A binder for this site on the GST N-terminal domain-containing protein must suit two kinds of chemistry at once. Exposed aromatic rings on a helix offer nonpolar surface, while beside them lie charged side chains and loops whose backbone groups need polar partners if water is displaced. The binder here is a nanobody. Its structures and the verdicts on its binding are all computed, and none has been tested by experiment.

The target sequence is: MSVSSQTTSFSLYHHRSCPFCAYTRSAMKPIDIEVEERDIVRNPAYRSELINGGGRAQVPCLRIESKGKVRWLYESQDIVRYLQRHAAQSADHNQTA

The starting nanobody is: QVQLVESGGGLVQAGGSLRLSCAASGFTISTYHMAWYRQAPGKEREWVAAIDSRGRLIKYADSVKGRFTISRDNAKNTVYLQMNSLKPEDTAVYYCYVEGDDFYWGQGTQVTVSA

Predicted starting complex, target first:
């Protein structure tokens, strides 16, 4: 059941009525990265996390935790691009001869 | 205090055009996605159009695609909805919307399209 060695964790803050969240979730499907989805309408605690950490309730937002540091990345296209790069780097790492 | 004020609504004949404005105050729209919703009498509020903070990703409801154009002018802190080829089915109160520290709605502007 082991996923590729993923030392970075990803959480996507979203809600299902958000068209940019729908775009992001659809674009993420082929990337093959584990991303926890945090619905800010269904769970108000996620909304509080997003405001306190990212600075505003805007969705979609990707929380990136690596090496004890947390980054908050807004904007659908930036999120998708980031995950694509991360998956490509992880795949290259796993493909050593 | 965050405030969204819609304007530009009115009565127009079918096939006509209107341009709605949403002036924001109490915050700067430049880092926010902005959207328009509408609510017809006796119906649920429905999403119409959305524009990302950079103005590069734009989405429309199928019912308005090709007829409505959302745009933003960050320098004027304002979002627009250009509505062309209006139909009686477009009759509704139109609301500007943003997610900040809370869910913010404007008070709305009435659009009435007569046959």

Residues are numbered sequentially along each chain, with no antibody numbering scheme. The target presents P19, F20, Y23, R47, I51, S76, Q77 and D78 on helices, and H15, S17, I40, V41, R56 through P60, and E75 on loops. Every swap is made in the nanobody, and each candidate is compared with the baseline, the best design up to that point.

The first candidate combines S53N in CDR2 with F103L in CDR3. S53 hydrogen-bonds to the target's E75, and F103 grazes the target's V41 and R47. Predicted binding is reduced. The model cannot place this candidate reliably, so its new contacts are unknown. Asparagine may be too long to reproduce serine's bond, but the lost ring could equally be responsible.

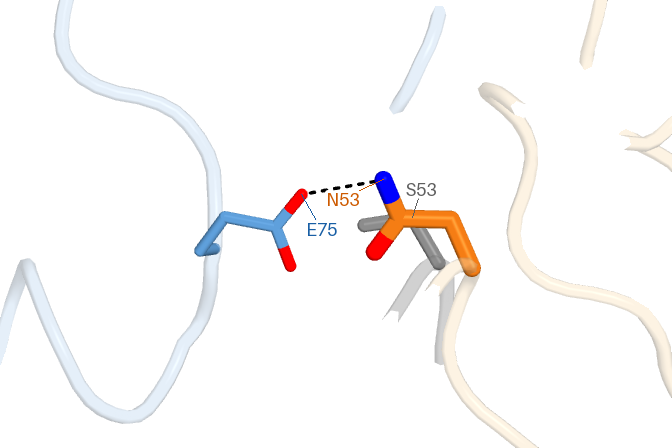
S53N beside the target's E75, with the old side chain in gray, the new one in orange and target residues in blue. Here and below, any dashes link polar atoms that lie close in one sampled model; the text follows the consensus of the predictions, so the two can differ.

Next come T31I in CDR1 and L57F in CDR2. T31 makes a backbone hydrogen bond to the target's Q58, and L57 lies against the target's F20 and Y23. The pair is predicted to be helpful and enters the baseline. I31 now rests on the target's R56, while F57 keeps both aromatic partners and reaches the target's Q77, although the binder's K59 loses touch with Y23. Added nonpolar contact is a plausible cause, but either swap could supply it.

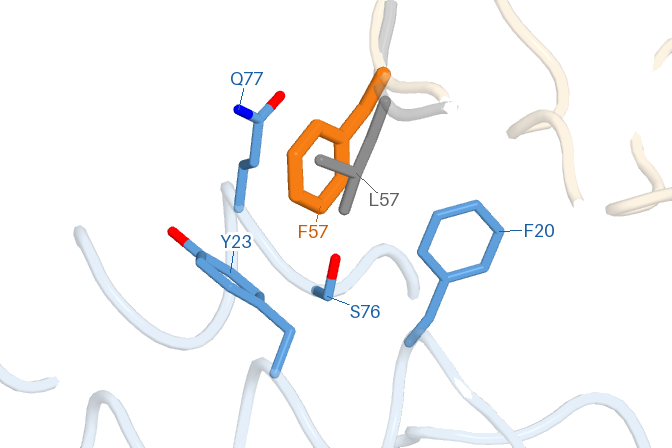
L57F with the target's F20, Y23, S76 and Q77.

Y32H alters a CDR1 tyrosine that leans on the target's R56. The result is a poorer predicted binder. Histidine only brushes the target's Q58, which suggests that in this setting the smaller ring gives up useful contact with the arginine.

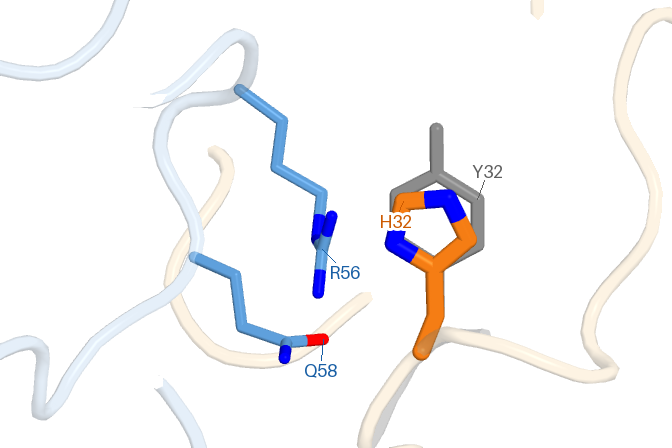
Y32H with the target's R56 and Q58.

G100D adds a side chain in CDR3, where glycine forms a backbone-to-backbone hydrogen bond with the target's A57. The swap is predicted to be harmful, and no dependable binding geometry emerges. Aspartate restricts the backbone and adds charge, either of which might unsettle the loop as it stands in this baseline.

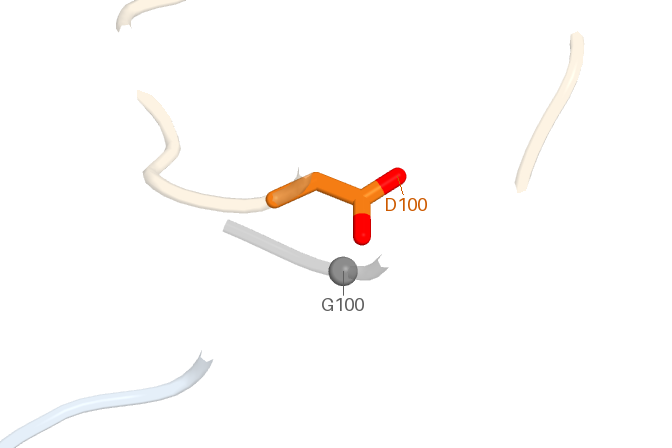
G100D, with no target residue near enough to be drawn.

Another candidate carries S53D, R54K and F103L. In CDR2, S53 bonds to the target's E75 and R54 forms a salt bridge with the target's D78, while F103 sits at the edge of the target's V41 and R47. Predicted binding is greatly reduced, and the complex is too uncertain to read. An aspartate near E75 would risk repulsion, and lysine lacks arginine's broad hydrogen-bonding head, but the effects cannot be separated.

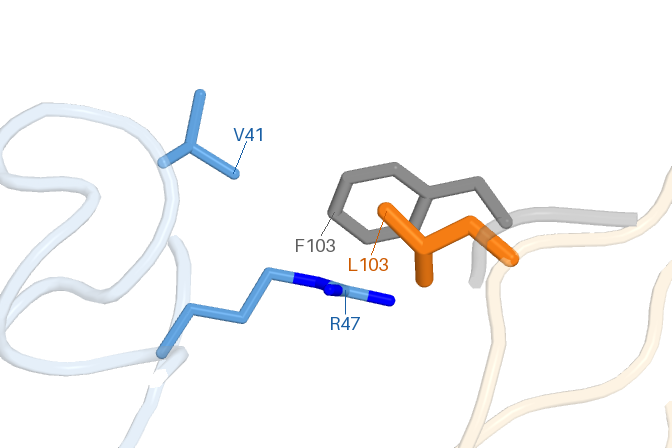
F103L near the target's V41 and R47, with the variant laid onto the earlier design's pose.

Y32H, R54V and F103S together replace the ring on the target's R56, the salt bridge partner of its D78, and the light contact with its V41 and R47. This candidate is a poorer predicted binder, with no trustworthy placement. Valine cannot form a salt bridge, though Y32H is already unfavorable alone on this baseline and might account for the loss.

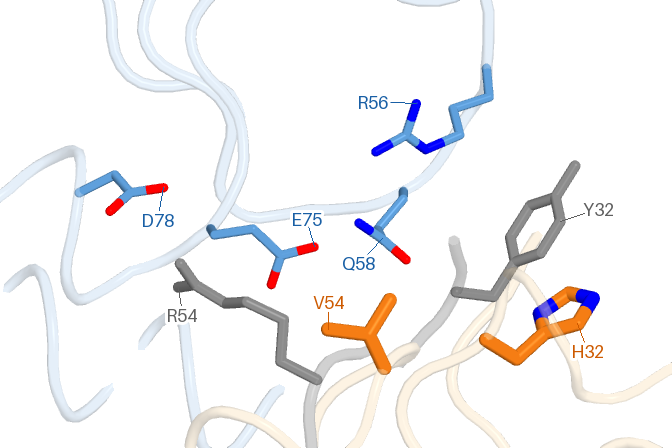
R54V and Y32H with the target's R56, Q58, E75 and D78.

Y97F removes the hydroxyl from a CDR3 residue that just reaches the target's H15. Predicted binding is essentially unchanged, and the baseline keeps tyrosine. F97 has no persistent target contact, while the binder's E99 gains a hydrogen bond to the backbone of the target's V59. The hydroxyl appears to contribute little.

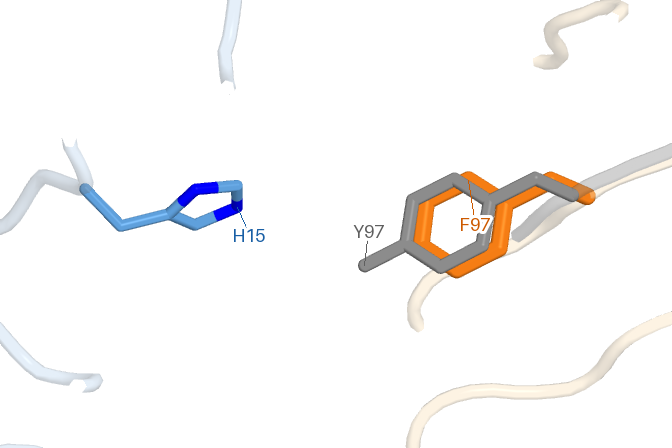
Y97F beside the target's H15.

I51A shortens a CDR2 residue that has only glancing contact with the target's F20. The swap is predicted to be harmless but brings no clear gain, so it is not kept. Alanine grazes F20 too, and the binder's Y37 loses a hydrogen bond to the backbone of the target's S17. Neither the isoleucine's bulk nor that bond seems decisive.

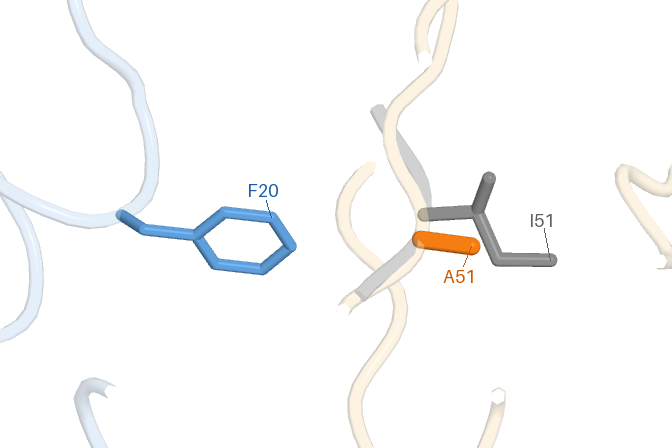
The binder's I51A beside the target's F20.

H33N is then paired with S53G. H33, in CDR1, fits against the target's F20, Q58 and E75 and makes a backbone hydrogen bond to Q58; S53 bonds to E75. Predicted binding is reduced. N33 keeps the F20 and Q58 contacts and adds a bond to the backbone of the target's V59, but it leaves E75, and G53 scarcely meets that glutamate. Withdrawing both partners from E75 may cost more than the new bond returns.

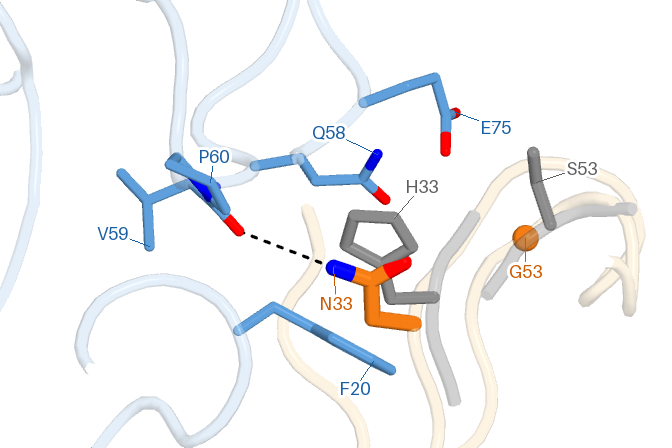
H33N and S53G with the target's F20, Q58, V59, P60 and E75.

G100M and F103Y enlarge two CDR3 residues, the glycine bonded to the backbone of the target's A57 and the ring skimming its V41 and R47. The combination is predicted to be harmful. With no settled model of the complex, crowding of the loop is only a guess, and neither swap can be singled out.

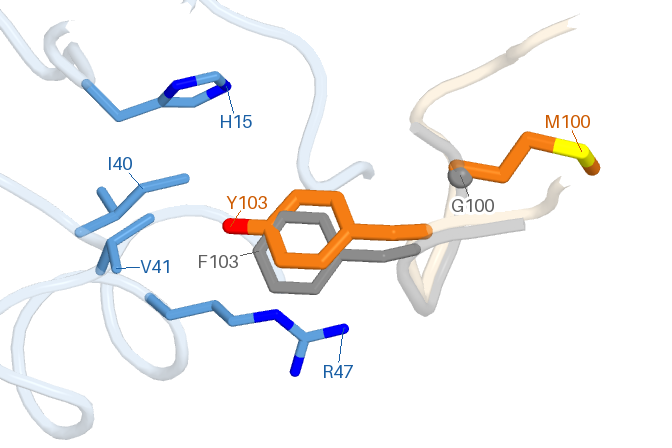
G100M and F103Y with the target's H15, I40, V41 and R47.

H33R puts arginine in place of the histidine nestled among the target's F20, Q58 and E75. It yields a much poorer predicted binder that the model cannot dock with confidence. Although a positive charge might seem to suit E75, the long side chain probably does not fit this enclosed spot.

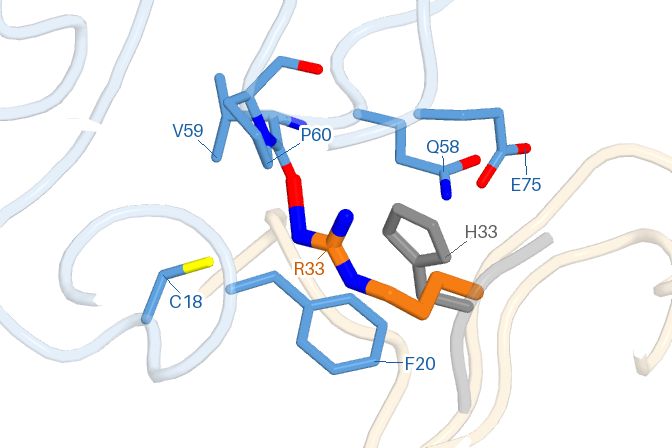
H33R with the target's C18, F20, Q58, V59, P60 and E75.

The next candidate contains A50I, D52H and G100S. A50 and D52, both in CDR2, press on the target's F20, with D52 also close to the like charge of its E75; G100 pairs with the backbone of the target's A57. Predicted binding is sharply reduced, and the binder's position becomes uncertain. Two larger side chains may leave too little room for F20, although the CDR3 swap could also contribute.

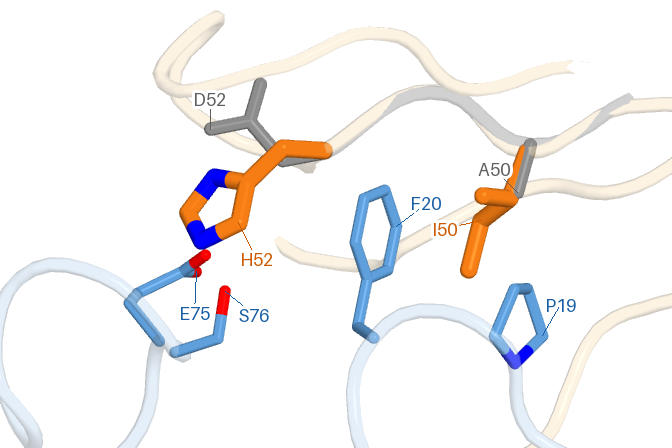
A50I and D52H near the target's P19, F20, E75 and S76, with the variant laid onto the earlier design's pose.

I31L, K59L and D101Y change one residue in each CDR. On the target, I31 contacts R56, K59 contacts F20, and D101 makes a backbone hydrogen bond to R47. Predicted binding is improved, and all three swaps join the baseline. L31 forms a backbone hydrogen bond to R56, L59 covers the target's P19 as well as F20, and the binder's F103 gains contact with the target's H15. Y101 has no consistent partner at this stage. Trading a charged lysine for leucine on a nonpolar patch makes chemical sense, but its share of the gain is unknown.

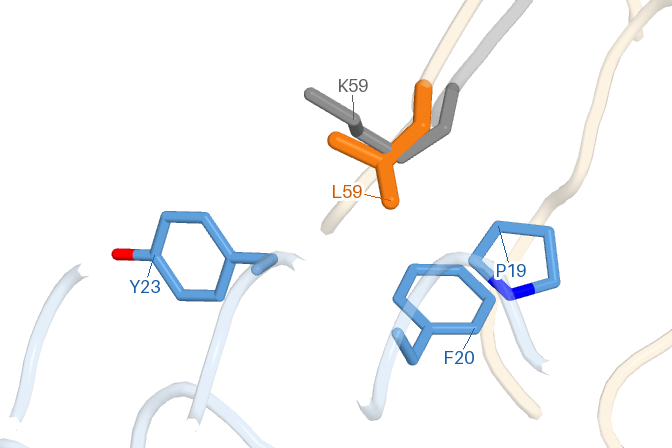
K59L with the target's P19, F20 and Y23.

H33Q returns to the histidine that lies on the target's F20 and Q58 and makes a backbone bond to Q58. The swap is predicted to be helpful and is carried forward. Glutamine preserves these contacts and adds a hydrogen bond to the backbone of the target's V59, while the binder's Y32 settles against the target's R56. A neutral amide seems well suited to the exposed loop backbone. Asparagine made the same bond in a poorer candidate, so glutamine's extra reach, or the presence of S53, may also matter.

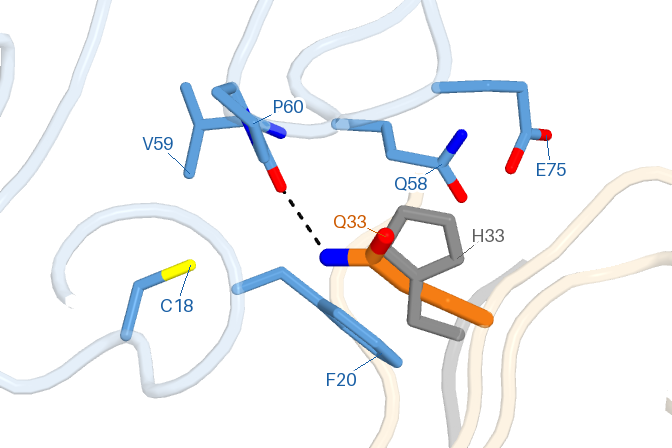
H33Q with the target's C18, F20, Q58, V59, P60 and E75.

Y32H, F57L and G100D are now applied together. On the target, Y32 rests on R56, F57 spans F20, Y23 and Q77, and G100 by now only skims A57 and Q58. This is a better predicted binder and becomes the baseline. H32 touches R56 and Q58 lightly, L57 retains the ring's partners, D100 forms the backbone-to-backbone bond with A57, and the binder's E99 gains contact with Q58. Y32H and G100D were each harmful alone in earlier predictions, so their effects appear to depend on the surrounding sequence. A better seated CDR3 is one possible explanation.

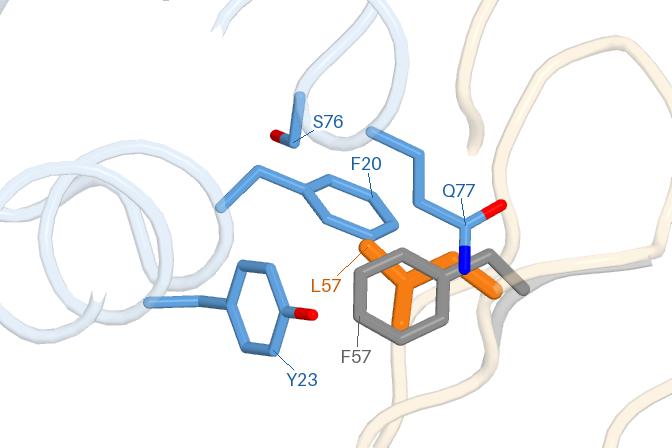
F57L with the target's F20, Y23, S76 and Q77.

L59F enlarges the CDR2 leucine that now covers the target's P19, F20 and Y23. Predicted binding is reduced. Phenylalanine touches the same residues, so the contacts do not explain the loss; a rigid, flat ring may simply fit this surface less well.

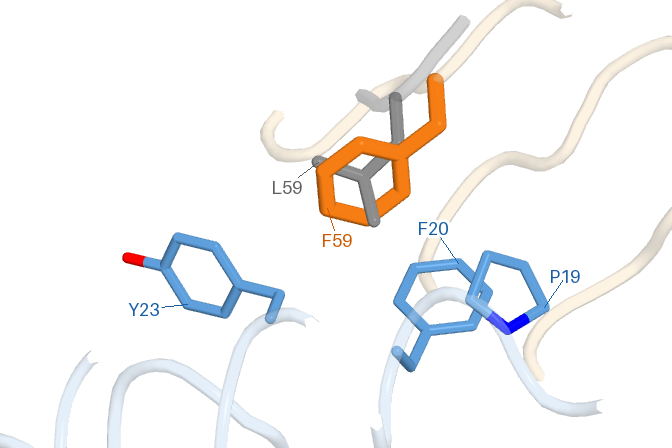
L59F with the target's P19, F20 and Y23.

H32Y, D52S and D100G form another candidate. On the target, H32 brushes R56 and Q58, D52 sits on F20 near the negative E75, and D100 bonds to the backbone of A57. The set is predicted to be harmful. Y32 regains its hold on R56, S52 stays on F20 and G100 keeps the A57 bond, but the binder's L31 loses its backbone bond to R56. That loss may matter, and relieving the apparent repulsion at E75 is not enough to offset the other changes.

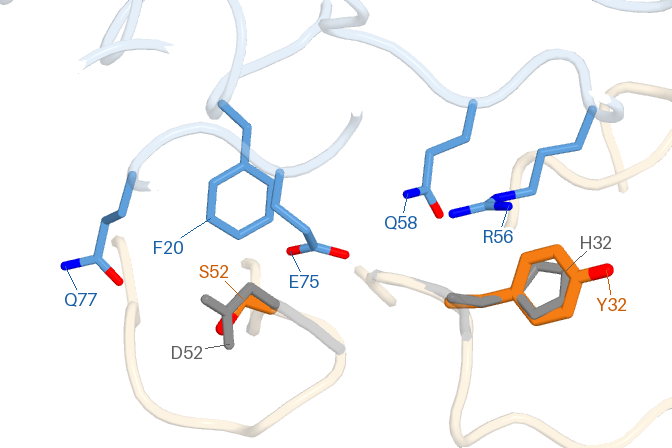
D52S and H32Y with the target's F20, R56, Q58, E75 and Q77.

L31F, L59Y and F103L exchange leucines and aromatic rings. On the target, L31 makes its backbone bond to R56, L59 covers P19, F20 and Y23, and F103 now lies against I40 and A57. The candidate is a far poorer predicted binder. F31 loses the bond and only grazes R56, Q58 and E75, while L103 has just faint contact with the target's R47 and A57. Y59 keeps the same partners, though a ring was unfavorable there before. All three swaps may contribute.

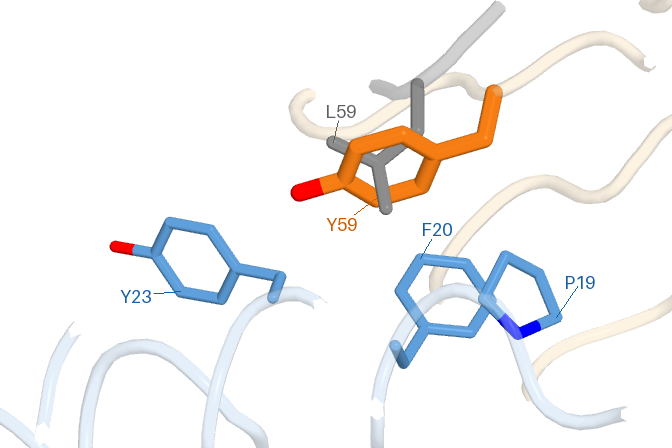
L59Y with the target's P19, F20 and Y23.

L31P and Y97I replace the leucine bonded to the target's R56 and the tyrosine at the fringe of its H15. Predicted binding is greatly reduced. P31 loses the bond and barely meets the target's R56, Q58 and E75, and I97 makes no lasting contact. The binder's E99 also loses its interactions with the target's H15, Q58 and V59. Proline lacks a backbone NH and constrains CDR1, while a branched residue at 97 could shift CDR3, so either might start the disruption.

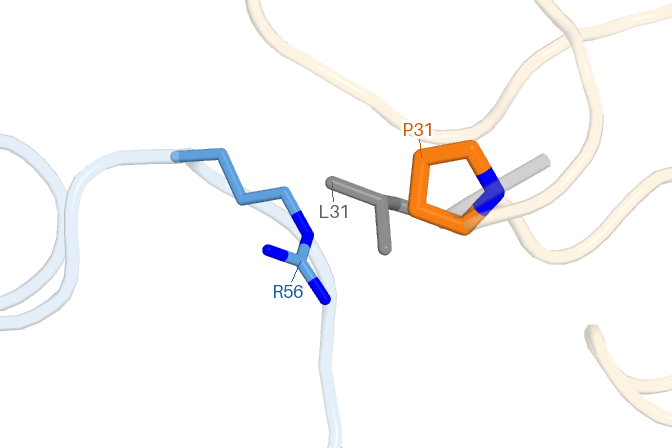
L31P beside the target's R56.

The best design overall is therefore the baseline established by Y32H, F57L and G100D. It differs from the start by T31L, Y32H, H33Q, K59L, G100D and D101Y, with position 57 back at leucine. It is a far better predicted binder than the starting nanobody, and its interface is modelled with confidence.

Its sequence is: QVQLVESGGGLVQAGGSLRLSCAASGFTISLHQMAWYRQAPGKEREWVAAIDSRGRLILYADSVKGRFTISRDNAKNTVYLQMNSLKPEDTAVYYCYVEDYDFYWGQGTQVTVSA

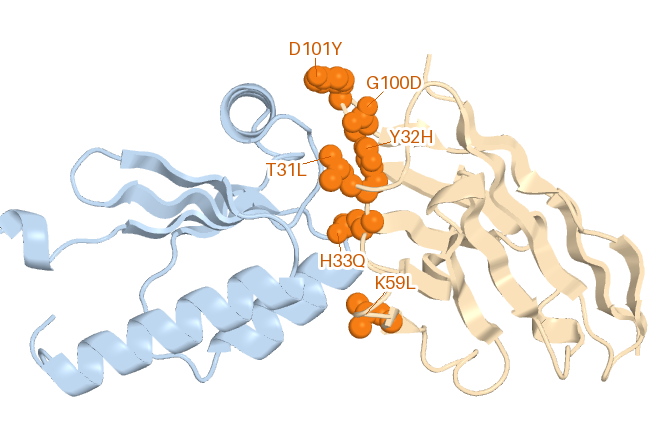
The whole final complex, with the target in pale blue, the binder in pale orange and the side chains that differ from the start as orange spheres.

The predictions favor a close, largely nonpolar cover over the target's P19, F20 and Y23, supplied by the binder's W47, A50, L57 and L59, with D52 also against F20. Leucine is preferred to an aromatic ring at 59, whereas either leucine or phenylalanine can serve at 57. Along the target's R56 to V59 loop, they favor hydrogen bonds that involve backbone groups, made by the binder's L31, Q33, E99 and D100. The clearest single gain comes from the neutral amide of glutamine at 33.

Around this core, the favored design pairs its S53 with the target's E75, R54 with D78, E99 with H15 and D102 with R47. Its Y101 makes a backbone bond to R47 and lies on the target's I51, and its F103 rests on the target's I40 and A57. The predictions argue most directly against arginine at binder position 33 and phenylalanine at 59. They also counsel caution with proline or a ring at 31, extra bulk at 50 and 52, and replacement of S53, R54 or F103, although those swaps appear only in combinations. Positions 32 and 100 are best judged together with the rest of the binder, since the same swaps appear in both poorer and better predicted binders.